# Side-chain substitutions in a minibinder against RelE

This site on the bacterial addiction module toxin RelE poses a mixed chemical problem: nonpolar side chains lie among amides, charged groups and exposed backbone. A binder has to cover the nonpolar surface without leaving buried polar groups unpaired. All structures and binding effects described here come from computation, and none is measured.

Target sequence: MAEPYSIEFSPEAEIHLRTLTARQQQIVLNAIVEQLTYQPTVETKNRKKMRSNPLASWELRVSKLRVYYDIEEAAEQSLLLVAIRAVGVKERNQVFIGGAEIEL

Starting minibinder, 73 residues: MRLTREEMEEYARRIREGSPAGNAADVFNEIYDDAVARARAAAEGDEDEYHRILDELMSGNLDVTIDVLRSLR

Backbone model:
């Protein structure tokens, strides 16, 4: 049985979550728990390893929502951590984080 | 009309105590469903007002929702 990951949100990701509608918050937070607690580094159609960029190493796709996260291990304590860096909304072919378009 | 801090701390307590309904997804779905019920009652059938109230409730609840997610460890 795979070990569960702890999930943490950066201050920036918390700000991004506040820009979402209530339904978007519910959808994205459910998906984060359901899809990132176990095996967050196993690629699926919704979890993708990203090319090098300043935002994060991984992308979770949830409908039009995009969750950018890194995996962190806290020292030699066998802690497994999903660090949520940003939450964005994809409109057509562009991702907006906190309402600002970003280049990835 | 927002969830009180006490009500949200009750959700967090249920998770920490390991109730049968205590995993993270279940708890913040209950937070969401409660917000929906409150917004529906307050909006009295006005769909635009319902969405406005619901968005405000969930924005205000976010800190506690995130704390609930963190406490699942």
């Amino acid at each position: 049985m795979a070990e569960p990951y702890s999930i943490e949100f950066s201050p920036e990701a918390e700000i991004h979550l506040r820009t979402l509608t209530a339904r978007q918050q519910q959808i994205v937070l459910n998906a984060i728990v359901e899809q990132l607690t176990y095996q967050p580094t196993v690629e699926t159609k919704n979890r993708k390893k990203m090319r090098s960029n300043p935002l994060a190493s991984w992308e979770l796709r949830v409908s039009k929502l995009r969750v950018y996260y890194d995996i962190e291990e806290a020292a030699e304590q066998s802690l497994l951590l999903v660090a949520i860096r940003a939450v964005g909304v994809k409109e057509r072919n562009q991702v907006f984080i906190g309402g600002a378009e970003i280049e990835l | 009309m927002r969830l009180t801090r006490e009500e949200m701390e009750e959700y967090a307590r249920r998770i920490r105590e390991g109730s049968p309904a205590g995993n993270a997804a279940d708890v913040f779905n209950e937070i969401y469903d409660d917000a929906v019920a409150r917004a529906r009652a307050a909006a009295e059938g006005d769909e635009d007002e319902y969405h406005r109230i619901l968005d405000e409730l969930m924005s205000g609840n976010l800190d506690v929702t995130i704390d609930v997610l963190r406490s699942l460890r």

Each round alters the current lead, initially the starting design, and substitutions carry forward only when their variant replaces it. Substituted positions always belong to the binder.

## 1. N29Q and Y32Q

On binder helix 2, N29 hydrogen-bonds to target Q26 and N30, while Y32 rests against target A22 and Q26. With glutamine at both, the variant is a poorer predicted binder. It has no reliable placement on RelE; the longer amide at 29 or the missing ring at 32 may be responsible.

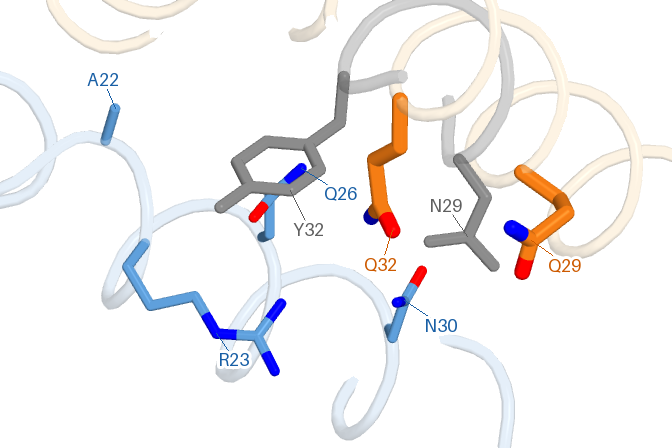
Y32Q and N29Q, with old side chains in gray, new ones in orange and target A22, R23, Q26 and N30 in blue. These views use one predicted model apiece and draw its polar contacts as dashes; some don't hold up in repeat predictions, and the text doesn't count them.

## 2. N29L and D63L

Leucines replace N29, the partner of target Q26 and N30, and helix 3 residue D63, which forms a salt bridge with target R18 close to the like-charged E14. Predicted binding is far weaker. The bound arrangement is uncertain, but leucine can make neither polar interaction, which probably outweighs any relief of repulsion.

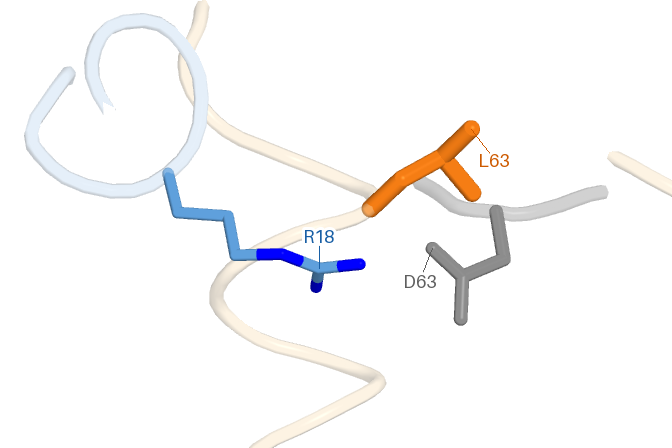
D63L beside target R18, with the variant laid onto the earlier design's pose.

## 3. N29T and Y32S

Both helix 2 residues that meet target Q26 become short, hydroxyl-bearing side chains. The variant is predicted to bind far worse. No dependable contacts emerge; serine may leave too much surface uncovered, and branched threonine may suit the helix poorly.

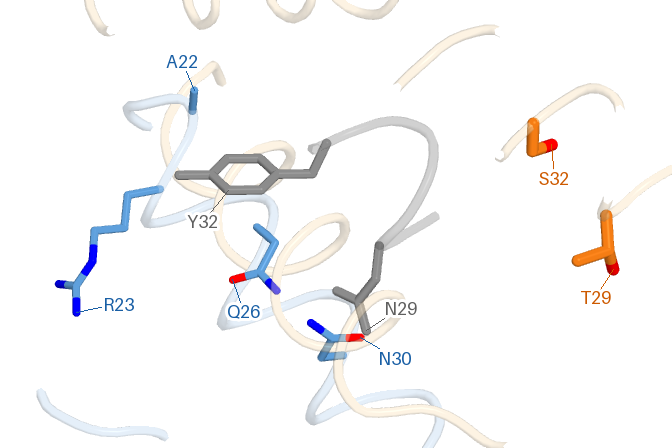
Y32S and N29T overlaid on the earlier pose, near target A22, R23, Q26 and N30.

## 4. A24E and A25L

In helix 2, A24 touches target V33, and A25 only grazes target N30, V33 and E34. Predicted binding is about the same. L25 now lies against N30 and V33, whereas E24 finds no lasting partner and some contacts elsewhere lapse, so gains and losses may cancel.

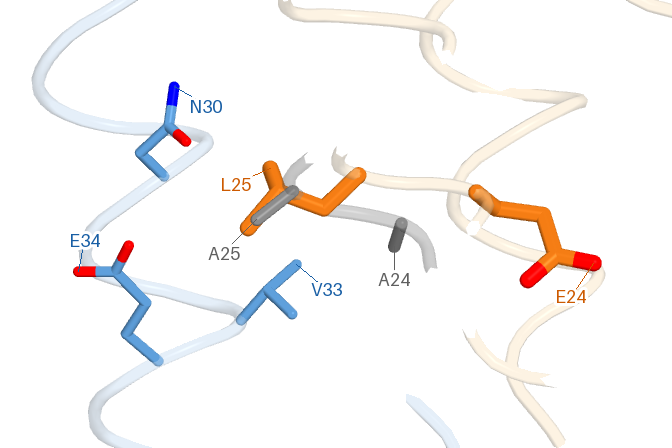
A25L and A24E with target N30, V33 and E34.

## 5. D55E and L69R

In helix 3, D55 touches target T21 and hydrogen-bonds to the backbone of A22, while L69 covers target F9 and V33. By the model, this variant is less likely to bind. Its position is unresolved, though placing a charged arginine on that nonpolar patch is plausibly costly.

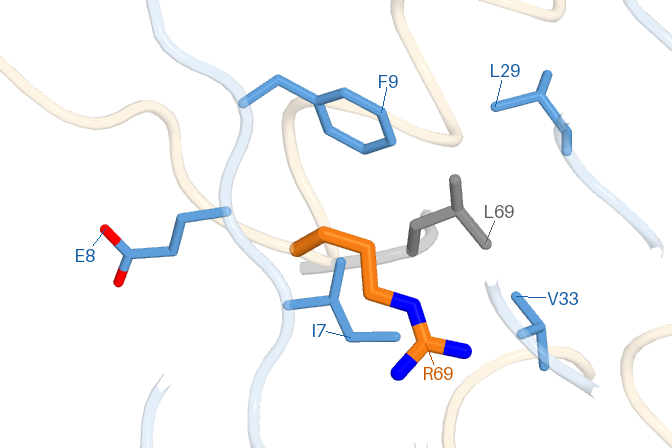
L69R with target I7, E8, F9, L29 and V33.

## 6. Y32H and R73Y

Y32 contacts target A22 and Q26; the terminal R73 lies along target P4, Y5 and S6, hydrogen-bonding to them. Predicted binding is essentially unchanged. H32 makes no persistent contact, and Y73 meets target P4 and T37. Neither original set of contacts appears indispensable.

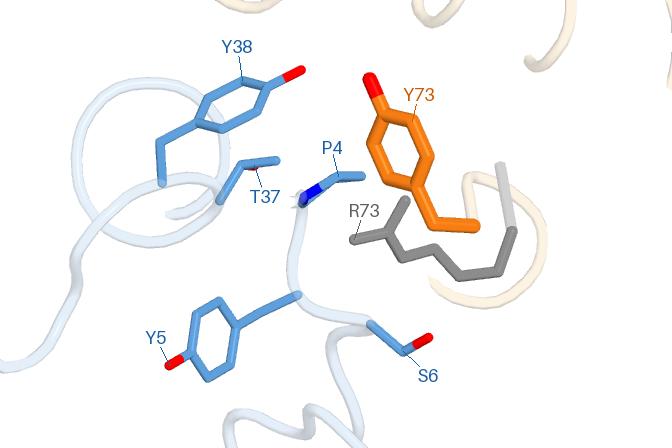
R73Y with target P4, Y5, S6, T37 and Y38.

## 7. D55Y and L62E

D55 sits by target T21 and A22, and L62, further along helix 3, leans on target L17 and R18. The result is a far poorer predicted binder, with no trustworthy geometry. Burying glutamate beside L17 could cost more than pairing with R18 repays, although the bulky tyrosine may contribute.

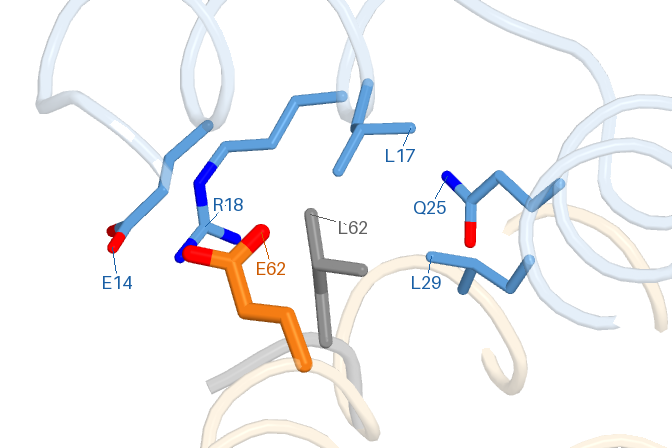
L62E superimposed on the earlier pose, among target E14, L17, R18, Q25 and L29.

## 8. F28Y and D63Y

F28 in helix 2 covers target L29, N30 and V33, and D63 pairs with target R18. With tyrosine at both, predicted binding is weaker. The complex is poorly defined; a hydroxyl in nonpolar surroundings and a lost salt bridge are both possible causes.

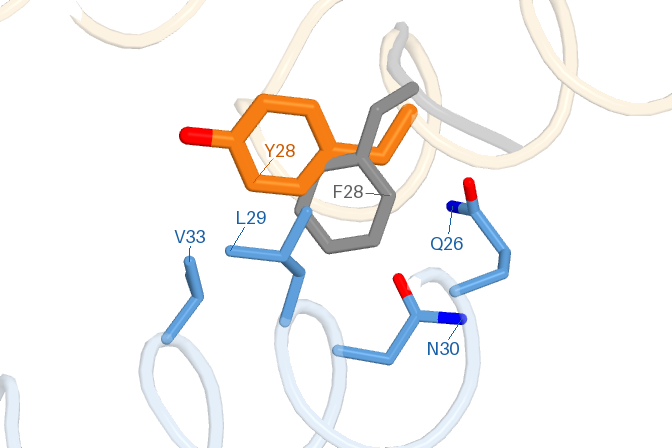
F28Y with target Q26, L29, N30 and V33.

## 9. Y32T and R70Y

Y32 lies against target A22 and Q26, while R70 in helix 3 forms salt bridges with target E8 and E14. This variant is predicted to bind far worse and settles into no clear pose. Threonine may be too small at 32, or a rigid ring may fit badly between the glutamates.

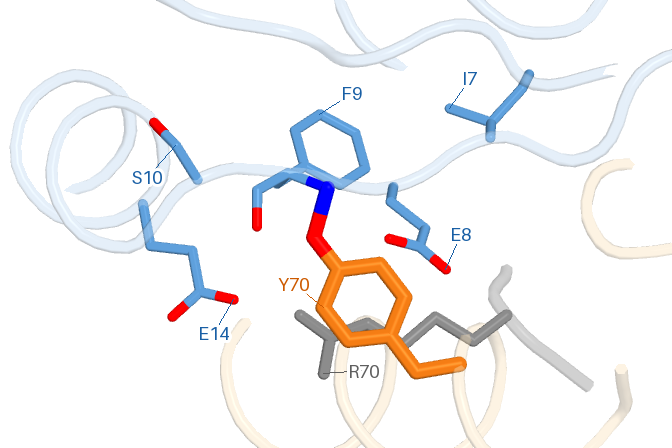
R70Y with target I7, E8, F9, S10 and E14.

## 10. N29S and D55S

Serines replace N29, hydrogen-bonded to target Q26 and N30, and D55, hydrogen-bonded to the target backbone at A22. The variant is predicted to bind about as well as the current lead. S29 keeps the bond to N30 and S55 has no stable contact, suggesting that a small polar residue can serve at 29 and that D55 is dispensable.

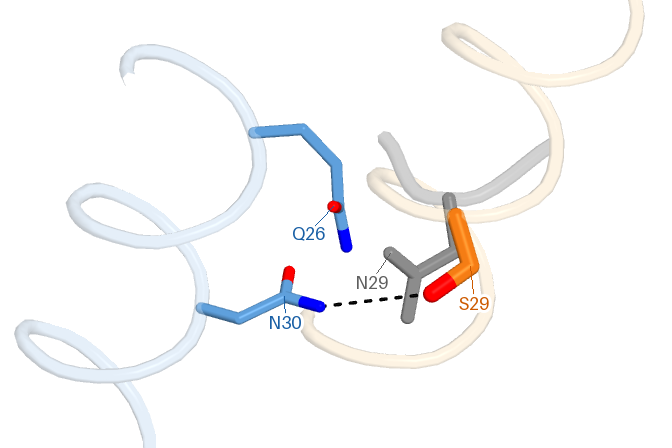
N29S with target Q26 and N30.

## 11. A25Y and L54H

A25 just reaches target N30, V33 and E34, and L54 in helix 3 touches target A22. The variant is a poorer predicted binder. Its contacts cannot be assigned, but tyrosine may crowd the target helix, or polar histidine may cover A22 less well.

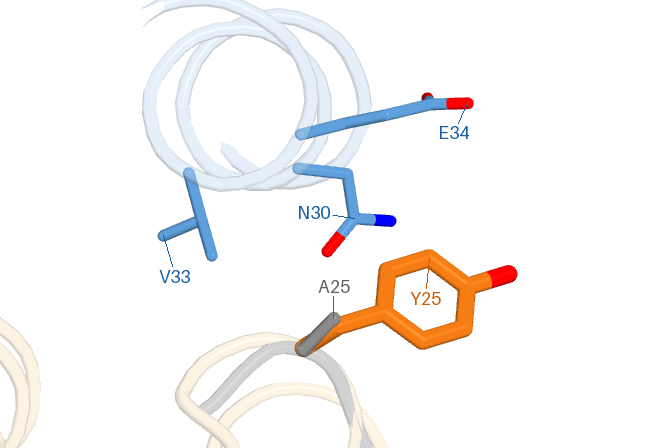
A25Y with target N30, V33 and E34.

## 12. T65L and I66Y

In helix 3, T65 brushes target L29, and I66 sits against target F9 and E14. Predicted binding is weaker, and no convincing complex forms in the model. Enlarging adjacent side chains may hold the helix away from RelE.

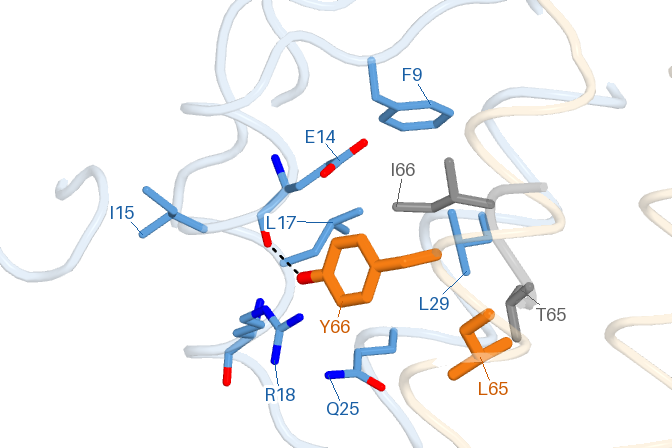
I66Y and T65L with target residues including F9, E14, L17 and L29.

## 13. A24I and R73L

A24 contacts target V33, and R73 runs along target P4 to S6. Predicted binding stays about level. I24 still touches V33, while L73 retains only contact with S6, again implying that the terminal hydrogen bonds add little.

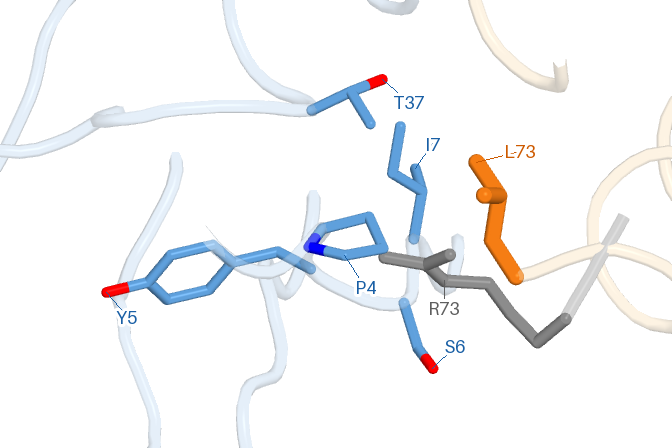
R73L with target P4, Y5, S6, I7 and T37.

## 14. F28W and R70T

F28 lies over target L29, N30 and V33, and R70 bridges to target E8 and E14. The model makes this variant less likely to bind and leaves its placement uncertain. Tryptophan may be too large, while threonine removes the salt bridges and perhaps offers nothing in exchange.

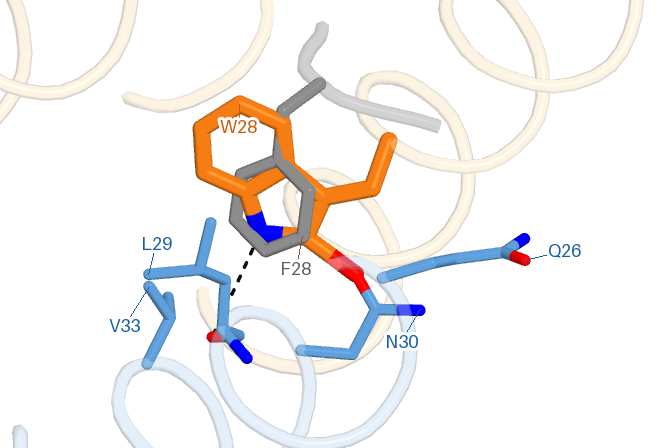
F28W with target Q26, L29, N30 and V33.

## 15. F28Y and L54I

F28, on target L29, N30 and V33, gains a hydroxyl, and L54, on target A22, becomes its isomer. The variant is predicted to bind worse, without a well-defined interface. Both variants containing F28Y fall behind, which casts suspicion on the hydroxyl, although neither isolates it.

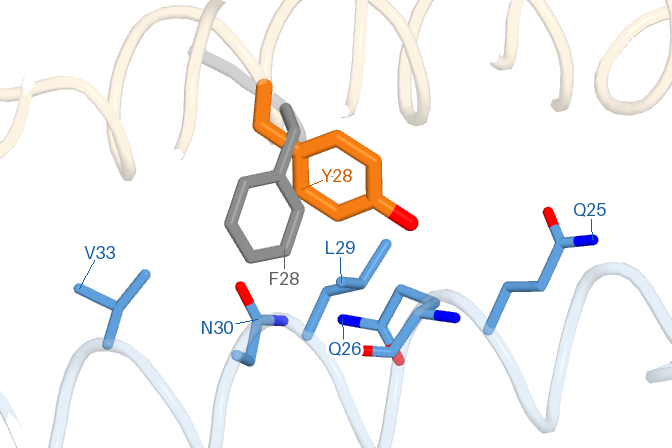
F28Y with target Q25, Q26, L29, N30 and V33.

## 16. A25V and L62V

Valines replace A25, which skims target N30, V33 and E34, and L62, which rests on target L17 and R18. This variant is a better predicted binder and becomes the current lead, carrying both substitutions forward.

V25 makes fuller contact with N30, V33 and E34, V62 keeps leucine's partners, and the backbone of binder M58 gains a hydrogen bond to target Q25. Modest added bulk at 25 and less at 62 may seat the helices more snugly, but the contributions cannot be separated.

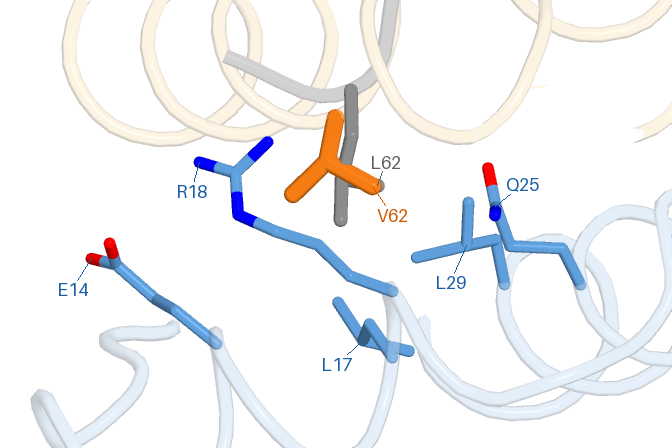
L62V with target E14, L17, R18, Q25 and L29.

## 17. F28M and R70N

In the current lead, F28 covers target L29 and V33, and R70 forms a salt bridge with target E14. Predicted binding is far stronger, and this variant takes over as the current lead.

M28 keeps the same nonpolar partners, while N70 touches target E8 and hydrogen-bonds to the backbone of F9. Elsewhere, binder P20 reaches target P4, Y32 shifts from target A22 to R23, and M58 gains contact with target Q26 but loses its hydrogen bond to Q25. Flexible methionine may fit more closely than a ring, and a short amide bonded to the strand may be worth more than an exposed salt bridge. Neither substitution can be credited alone.

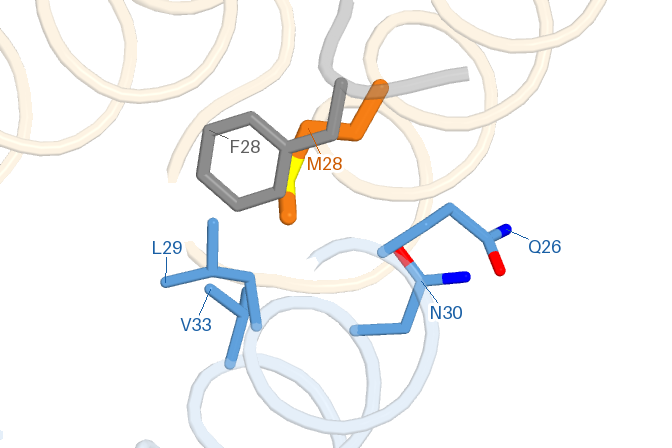
F28M with target Q26, L29, N30 and V33.

## 18. Y32E and R73K

Y32 now lies against target R23 and Q26, and R73 against target L81. The variant is a far poorer predicted binder, with no reliable pose. Since position 73 tolerates larger changes in earlier rounds, exchanging the ring at 32 for a carboxylate is the likelier cause, despite the nearby R23.

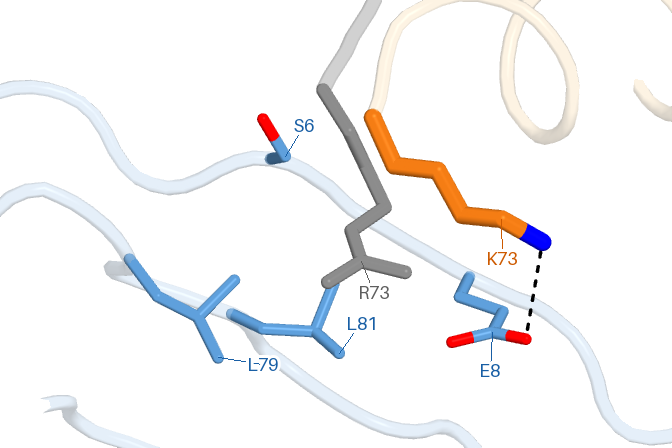
R73K with target S6, E8, L79 and L81.

## The final design and what the site favors

The best design is the round 17 variant, which carries A25V, F28M, L62V and R70N. It is predicted to bind far better than the start, with a confidently modelled interface.

Final sequence: MRLTREEMEEYARRIREGSPAGNAVDVMNEIYDDAVARARAAAEGDEDEYHRILDELMSGNVDVTIDVLNSLR

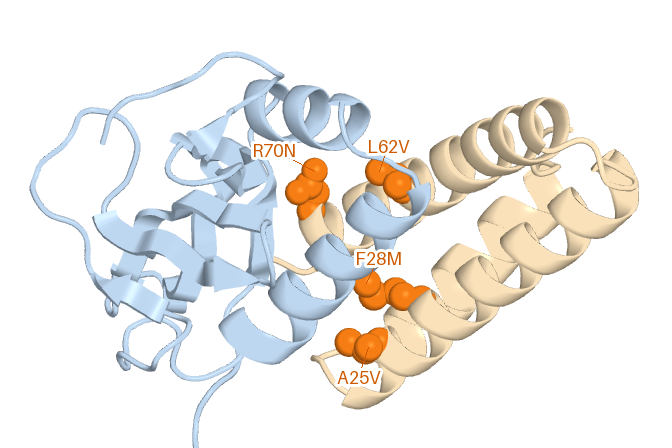
The final complex, with RelE in pale blue, the binder in pale orange and side chains that differ from the start as orange spheres.

The predictions favor a central patch of moderately sized nonpolar side chains. On helix 2, V25 and M28 cover the target helix around L29 and V33. On helix 3, L54 and M58 cover target A22, V62 now meets target Q25 and L29, and I66 and L69 flank target F9.

Around this patch, they favor a small hydrogen-bonding residue at 29 for target N30, aspartate at 63 for target R18, and asparagine at 70 for the target F9 backbone. A ring appears preferable at 32, although histidine's lack of contacts leaves the reason unclear. Positions 24, 55 and 73 seem more forgiving.

The predictions disfavor charge at 62 or 69, tyrosine at 25, 28 or 66, tryptophan at 28, and nonaromatic replacements at 32. Because every substitution is made with a partner, each single-position preference remains an inference.